# A minibinder interface with a *Streptomyces* ester cyclase

Target, an ester cyclase from *Streptomyces*: MRRWARLLPEIEQTMAAFGGVTITVDLGPIIDGDSIAARWTMRATYNGGIPHATAPVGTKISFSGHDILRVADGRFVEYWTCTDILDGLAQLGAVSGPNGPARH

Starting binder: SIRIKFSKDNFAAVVDILPIIKILIPDFNDFDKVVKAIADLLKSDEDKSQELSINGYKLKITVYNDDDDDDEDDKIIEIKLTKADN

Folding the sequences together gives this model.
Amino acid sequence: MRRWARLLPEIEQTMAAFGGVTITVDLGPIIDGDSIAARWTMRATYNGGIPHATAPVGTKISFSGHDILRVADGRFVEYWTCTDILDGLAQLGAVSGPNGPARH
Amino acid sequence: SIRIKFSKDNFAAVVDILPIIKILIPDFNDFDKVVKAIADLLKSDEDKSQELSINGYKLKITVYNDDDDDDEDDKIIEIKLTKADN
């Protein structure tokens, strides 16, 4: 097995770039039969290292998401996630997406 | 026990795993340790696991390659949660 530096550095760099990770469950868990749903908010402190980011080290970010999990035979057989990671990246200036125009 | 499989966009899937842990263990707050454990496991070429002991719970994290086909470097993260009595 060869190491593929392409995948490993991006994951390690990204994971090392954030500290003080906290998560709150804003709604749920909502349980209906084999399905579990929740809304959450993740907060973190930027430690540097994200390509193209313009925010200083120590910038706090937050973003939200939703999870829907299905369980069968004691296993998760399906999960659906919607994670607003682009909002987090935009708070760092790493992407130029329109993270503010949620009114539209 | 809970087993979560992901492939492609390994970064996004890693971010998605943390909320699942919080949903299942509301008192869990050691996410920096989980992130470090996953990062360490991803450096390895071999199937490996790490286990975090939290008062009342054991969280075992295992990372292994999907299908041993290297075309996309797909990974599987398995999270096994067992309730330990205090």
């Amino acid at each position: 097995m060869r190491r593929w530096a392409r995948l490993l550095p991006e994951i390690e760099q990204t994971m090392a770039a954030f500290g003080g990770v906290t998560i709150t469950v804003d709604l749920g868990p909502i349980i209906d039969g084999d399905s579990i749903a929740a809304r959450w908010t993740m907060r973190a402190t930027y430690n540097g290292g994200i390509p193209h980011a313009t925010a200083p080290v120590g910038t706090k970010i937050s973003f939200s998401g939703h999870d829907i999990l299905r369980v069968a035979d004691g296993r998760f057989v399906e999960y659906w996630t919607c994670t607003d990671i682009l909002d987090g990246l935009a708070q760092l200036g790493a992407v130029s997406g329109p993270n503010g125009p949620a009114r539209h | 026990s809970i087993r979560i499989k992901f492939s492609k966009d390994n970064f996004a899937a890693v971010v998605d795993i943390l909320p699942i842990i919080k949903i299942l263990i509301p008192d869990f707050n050691d996410f920096d340790k989980v992130v470090k454990a996953i990062a360490d496991l991803l450096k390895s070429d071999e199937d490996k696991s790490q286990e975090l002991s939290i008062n009342g719970y054991k969280l075992k994290i295992t990372v292994y390659n999907d299908d041993d086909d290297d075309d996309e470097d797909d990974k599987i993260i398995e999270i096994k949660l067992t309730k330990a009595d205090n």

All structures here are computed, and calculation rather than experiment decides whether a mutation strengthens, weakens or maintains binding.

## The first strand and the loop before helix 1

With Ile2→Ala/Phe31→Val/Asp45→Glu, the modelled interface is essentially unchanged, and the starting design is retained. Ala2 still reaches target Phe76, while the smaller Val31 keeps target Val21 but loses Ile23. Position 45 has no lasting contact with the target in either form. Binder Asp16 and Asp32 each lose a hydrogen bond, apparently at little net cost.

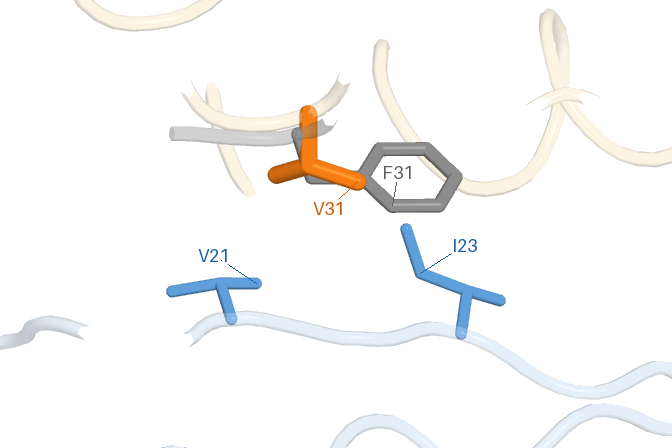
Phe31→Val beside target Val21 and Ile23, with the old side chain gray, the new one orange and target residues blue. Only one of the repeated predictions is pictured each time, with dashes for its possible hydrogen bonds; only those that persist from model to model count as bonds in the text.

Arg3→Ser/Phe11→Pro/Pro19→Val is favored by the calculation and becomes the best design so far. The binder settles differently: where Phe11 met target Thr14 and Ile85, Pro11 meets Ala5 and Leu8. Val19 keeps target Ile23 and Trp40 but releases Met42, and Ser3 grazes target Phe76. Moving a proline out of helix 1 and placing one in the preceding loop may suit both backbones, although no mutation can be credited alone.

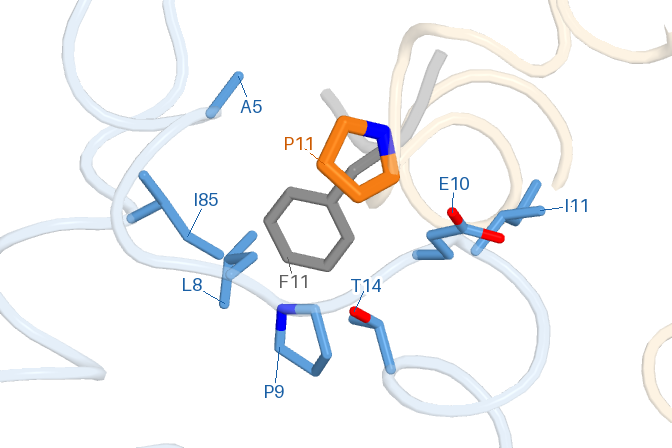
Phe11→Pro with target Ala5, Leu8, Thr14 and Ile85.

The variant Pro11→Trp/Ile20→Met/Leu42→Val underperforms in silico. Trp11 leaves target Ala5 and Leu8 for a broad hydrophobic patch that includes Phe18, Met42 and Phe63. Met20 trades target Tyr79 for Leu69, and Val42 keeps its partners. Binder Asp16 now lies near target Asp67, and repulsion between these like charges may offset the added aromatic packing.

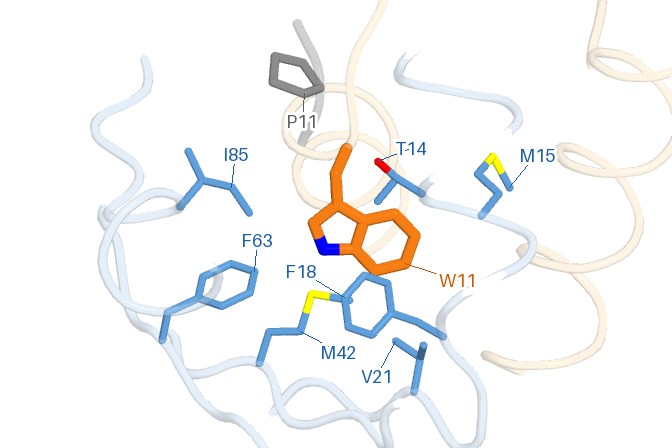
Pro11→Trp near target Phe18, Met42 and Phe63, with the earlier binder superimposed on the new pose.

## The two helices and the amino terminus

Asp16→Met/Ala39→Val makes the binder far less likely to bind, by the model. Asp16 formed a salt bridge with target Arg2, which the uncharged Met16 replaces with packing against target Tyr79. Val39 presses on target Met15, which alanine only brushed. The lost charge pair and crowding beneath helix 2 are both plausible causes.

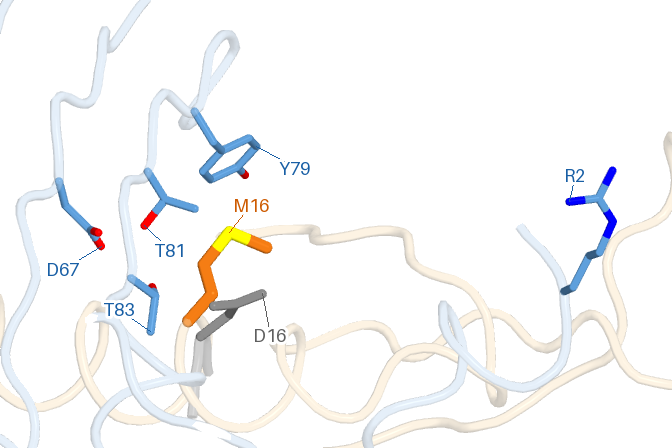
Asp16→Met with target Arg2, Asp67 and Tyr79.

The modelled interface deteriorates sharply with Val14→Gln/Ile23→Thr/Ile38→Tyr. Gln14 and Tyr38 both remain against target Met15, but bring polar groups and extra bulk to a nonpolar contact. The shorter Thr23 holds target Ala38 and no longer reaches Asp67. The binder moves, perhaps because its fit is disturbed at both sites.

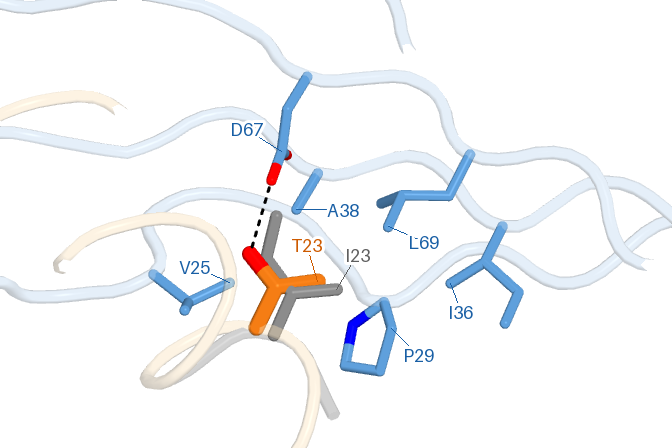
Ile23→Thr with target Ala38, Asp67 and Leu69.

Ser3→Asn/Asp32→Leu is strongly disfavored by the calculation, which cannot place the binder reliably. The original residues made only glancing contacts, Ser3 with target Phe76 and Asp32 with target Gly20 and Val21, so contacts do not explain the loss.

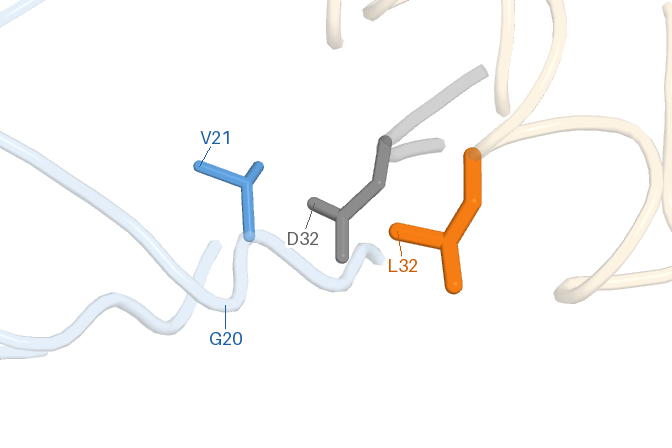
Asp32→Leu near target Gly20 and Val21, with the variant superimposed on the earlier design's pose.

Ile2→Pro/Lys43→Arg outperforms the best design so far in silico, and both mutations are carried forward. Ile2 lay against target Val71 and Phe76, whereas Pro2 rests on Arg75. Arg43, like the lysine before it, only skims target Glu12. Proline may stiffen the binder's amino terminus in a useful position, but the two mutations are not separated.

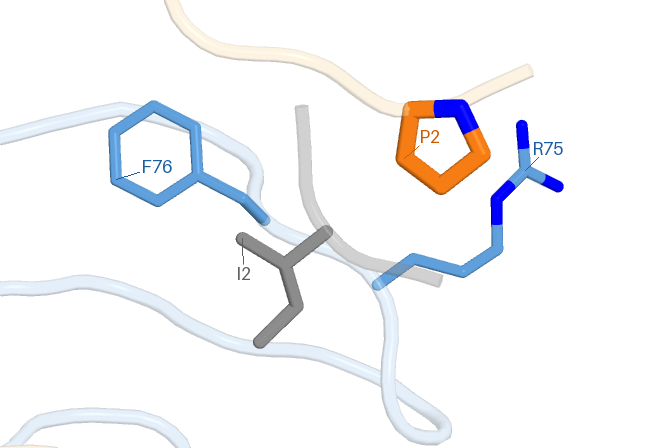
Ile2→Pro beside target Arg75 and Phe76, with the earlier binder superimposed on the new pose.

With Ile23→Ser/Ala39→Ser, the design is far inferior by the score, and the model finds no dependable arrangement of the complex. Binder Ile23 had fitted against target Ala38, Asp67 and Leu69, while Ala39 lightly touched target Met15. Serine is too short and polar to reproduce the isoleucine's packing, which makes position 23 the likelier cause.

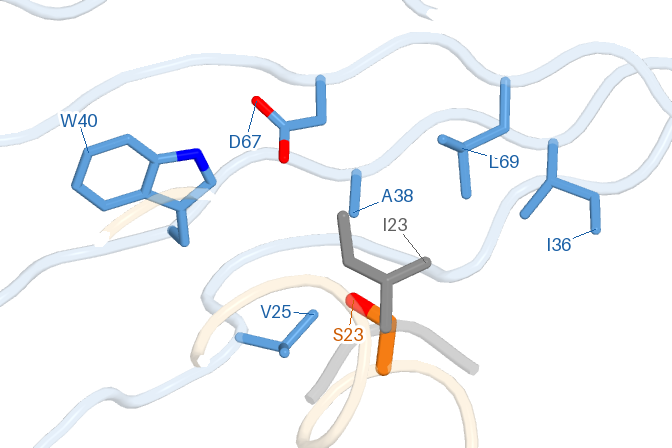
Ile23→Ser with target Ala38, Asp67 and Leu69.

The calculation disfavors Asp16→Asn/Ala39→Leu. Asn16 exchanges the salt bridge to target Arg2 for a hydrogen bond and packing with Tyr79, and Leu39 extends to target Glu12 and Met15. As the binder repositions, its Arg43 pairs with target Glu12, but Pro11 leaves target Ala5 and Leu8. Gains along helix 2 may therefore come at the loop's expense.

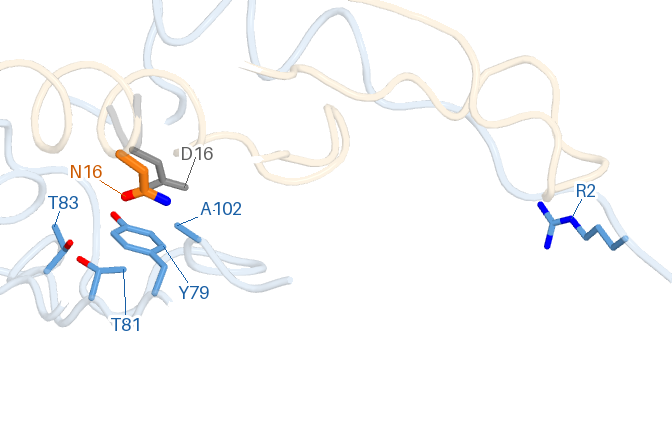
Asp16→Asn with target Arg2 and Tyr79.

## Helix 1 and the target's strands

Ile4→Tyr/Val14→Lys is much less likely to bind, by the model. Tyr4 retains target Tyr79 but loses Phe76, and Lys14 brings a long, charged side chain to the nonpolar target Met15. The binder is displaced, with Pro11 and Ala12 leaving target Trp4, Ala5 and Leu8. Either larger residue could be responsible.

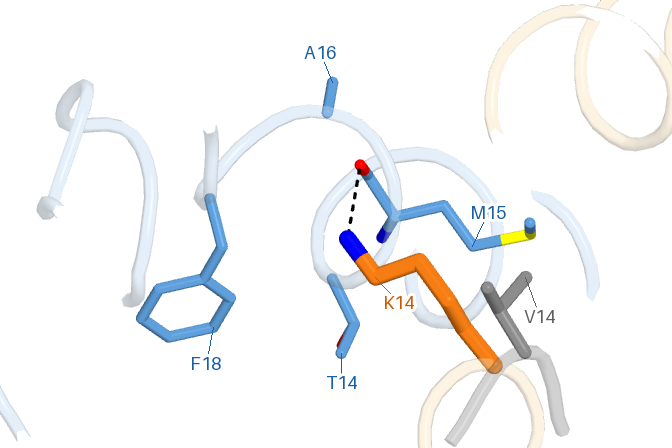
Val14→Lys with target Thr14, Met15 and Phe18.

For Val14→Ile/Ile20→Lys/Leu42→Ala, the modelled interface deteriorates markedly. Ile20 lay against target Tyr79; Lys20 keeps that contact and adds Leu69, Phe76, a salt bridge to Asp67 and a hydrogen bond to Thr81. However, Ile14 moves from target Met15 to Ile11, and Ala42 loses the leucine's firm contact with target Ile11 and Glu12. The new polar bonds may not repay the lost packing and the cost of stripping water from lysine.

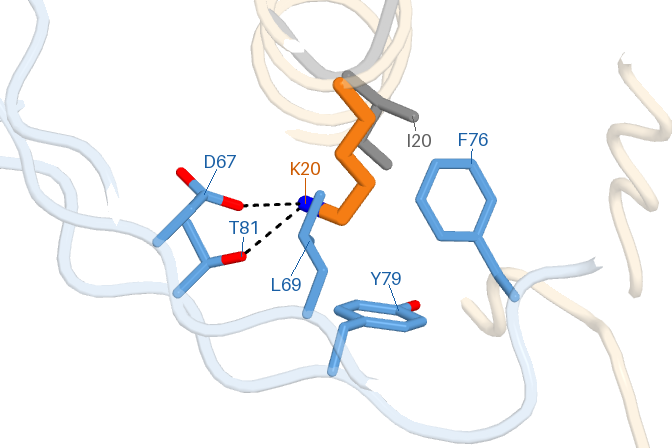
Ile20→Lys with target Asp67, Leu69, Phe76, Tyr79 and Thr81.

Val15→Ala/Leu24→Gln underperforms heavily in silico. Ala15 still touches target Met42 but falls short of Phe63, and the polar Gln24 gives up target Leu69 for a faint contact with Phe76. Both mutations remove hydrophobic surface from helix 1, a likely reason for the decline. The salt bridge between binder Asp16 and target Arg2 also disappears.

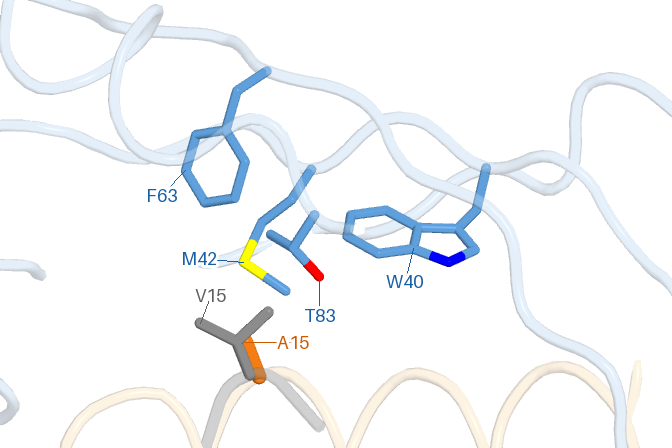
Val15→Ala with target Trp40, Met42 and Phe63.

Val19→Thr/Lys75→Arg is superior by the score and becomes the best design so far. Threonine resembles valine in shape, so it preserves the contacts with target Ile23 and Trp40 while its hydroxyl adds a hydrogen bond to target Asp67. Binder Asp16 switches from target Arg2 to a hydrogen bond with Thr81. Binder position 75 stays clear of the target, so Thr19 is the more probable source of the gain.

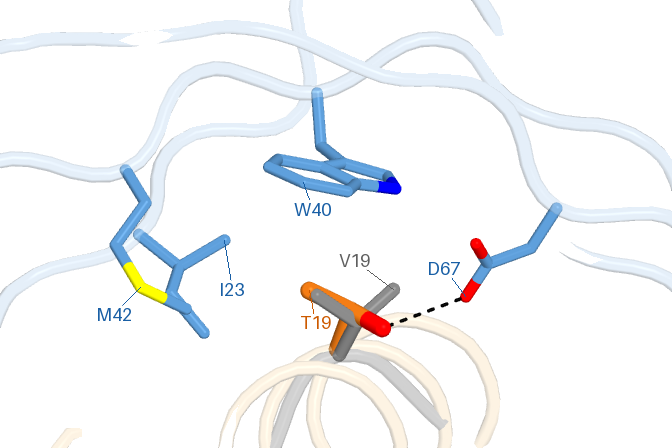
Val19→Thr with target Ile23, Trp40 and Asp67.

The calculation disfavors Val14→Ile/Ile20→Val/Ala39→Leu. Ile14 remains against target Met15, and Leu39 spreads over target Glu12 and Met15. The shorter Val20 keeps target Tyr79 but loses Leu69. Binder Asp16 also loses its bond to target Thr81, and Leu42 its contact with target Ile11, suggesting that these conservative mutations together loosen a close fit.

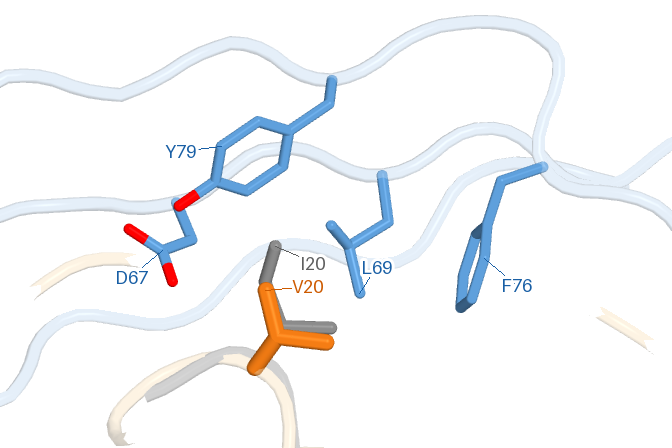
Ile20→Val with target Leu69 and Tyr79.

Asp9→Ala/Thr19→Val leaves the design far less likely to bind, by the model. Position 9 merely exchanges a slight contact with target Met1 for one with Leu7. Val19 retains target Trp40 but loses Ile23 and the hydrogen bond to Asp67, and the binder's loop slides off target Trp4, Ala5 and Leu8. This supports a role for the hydroxyl, though Ala9 may contribute.

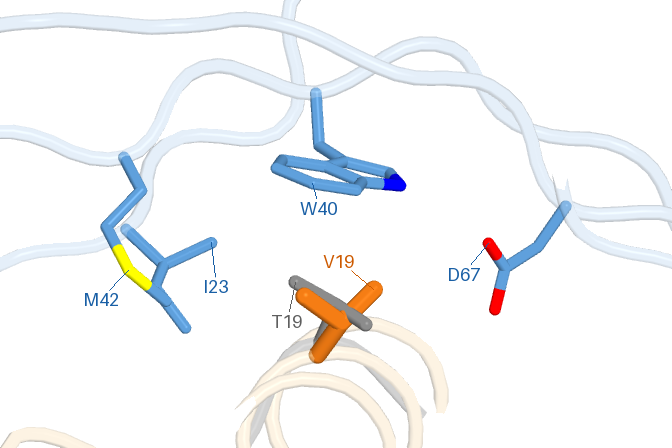
Thr19→Val with target Ile23, Trp40 and Asp67.

With Lys5→Glu/Thr19→Val/Ala39→Leu, the modelled interface deteriorates severely. Val19 again lacks contact with target Ile23 and Asp67. Glu5 loses the lysine's light touch on target Tyr79, and Leu39 reaches target Glu12 and Met15. The binder reorients, parting its Pro2 from target Arg75 and its Ile4 from target Tyr79. The recurring decline points to Thr19 without isolating it.

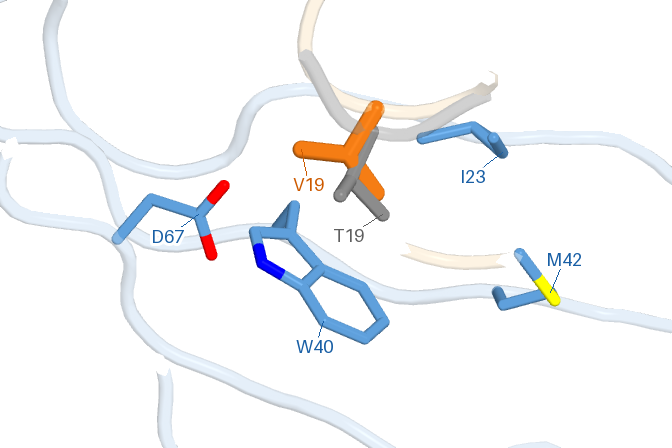
Thr19→Val among target Ile23, Trp40, Met42 and Asp67.

Val15→Met/Asp27→Glu/Asp85→Asn is about level by the score and is not carried forward. Met15 keeps target Met42 and Phe63 and trades Trp40 for Phe18 and Ile85, so this patch appears to accept a longer hydrophobic side chain. Binder positions 27 and 85 make no sustained contact. Binder Asp16 returns from target Thr81 to Arg2, suggesting that either partner serves.

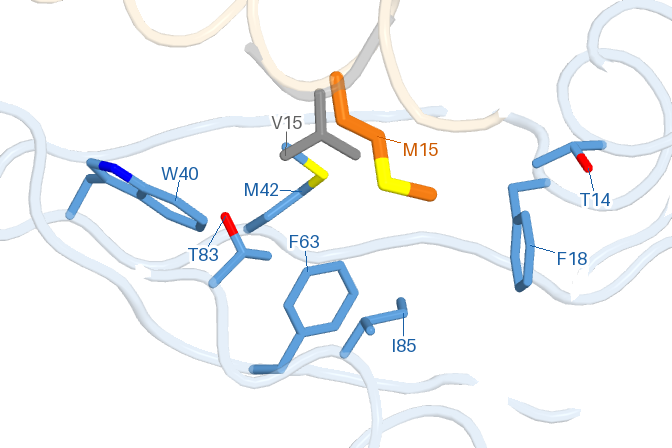
Val15→Met with target Phe18, Trp40, Met42, Phe63 and Ile85.

## The rim of the interface

Pro2→Gly/Ala13→Arg/Phe31→Leu is greatly inferior by the score. Pro2 had come to lie across target Gly74, Arg75 and Phe76, a surface that the flexible Gly2 only skims. Arg13 loses the alanine's slight contact with target Ile11, and Leu31 keeps target Val21 and Ile23 but loses Thr22. The binder changes position, with Pro11 and Ala12 leaving their partners. A smaller residue 31 was tolerated in the starting design, which casts more suspicion on the other mutations.

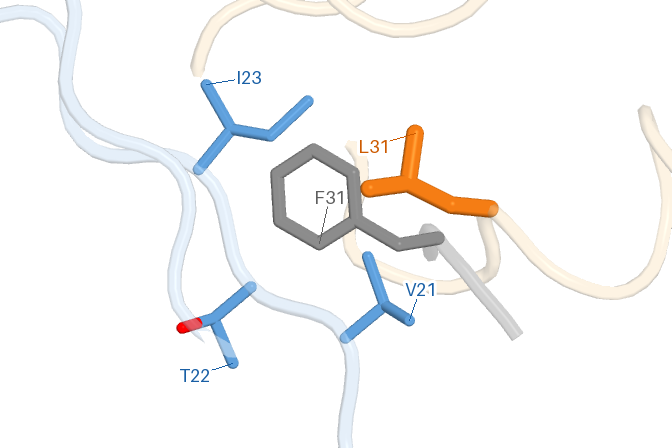
Phe31→Leu with target Val21, Thr22 and Ile23.

Asp9→Ala/Asp32→Glu underperforms in silico. Ala9 brushes target Ile11 instead of Met1, and Glu32 loses the aspartate's marginal contact with target Gly20 and Val21. These changes explain little directly, but binder Pro11 moves from target Ala5 and Leu8 to Ile11 and Thr14. Asp9 may help shape the loop, since both variants lacking it show that loop displaced.

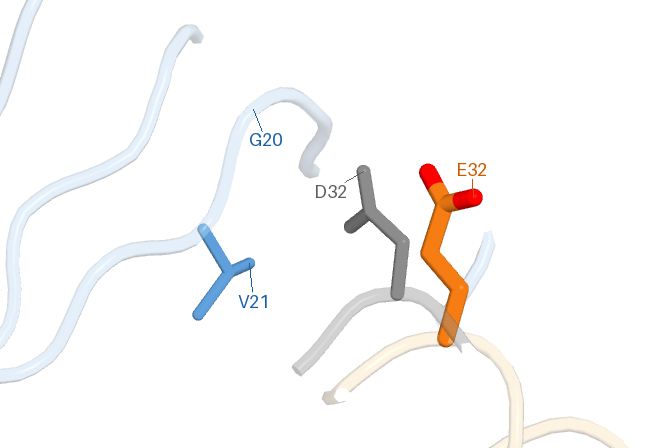
Asp32→Glu beside target Gly20 and Val21.

## The complete interface

The best design overall carries Ile2→Pro/Arg3→Ser/Phe11→Pro/Pro19→Thr/Lys43→Arg/Lys75→Arg. By the model, it is far more likely to bind than the starting design, and its interface is predicted with confidence.

Final binder: SPSIKFSKDNPAAVVDILTIIKILIPDFNDFDKVVKAIADLLRSDEDKSQELSINGYKLKITVYNDDDDDDEDDRIIEIKLTKADN

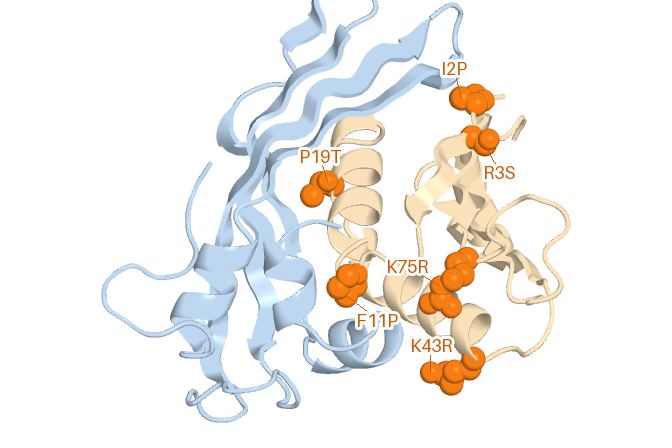
The final complex, with the target pale blue, the binder pale orange and side chains that differ from the start shown as orange spheres.

Because every variant combines mutations, the preferences at single positions are inferences. The predictions favor a largely hydrophobic face on helix 1: valine or methionine at binder position 15 against target Met42 and Phe63, Ile20 against target Leu69 and Tyr79, Ile23 against target Ala38 and Leu69, and Leu24 also against target Leu69. Two polar residues complement this face. Thr19 combines packing on target Ile23 and Trp40 with a hydrogen bond to Asp67, and Asp16 pairs with target Thr81 or Arg2.

Around this core, the calculations favor binder Pro2 and Ile4 near target Phe76, and Pro11 and Ala12 against target Trp4, Ala5 and Leu8. Target Met15 appears best served by binder Val14 and Ile38, with a small Ala39 alongside. Binder Leu42 covers target Ile11 and Glu12, and Phe31 covers target Val21 to Ile23.

The predictions argue against small or polar replacements at binder positions 23 and 24, alanine at 15, enlargement of 14 or 39, and removal of the Thr19 hydroxyl or the Asp16 charge. They also favor keeping Asp9 and Asp32 despite their slight contacts. Extra contacts are no guarantee of higher predicted affinity, particularly when the loop before helix 1 is pulled away from the target's amino-terminal residues.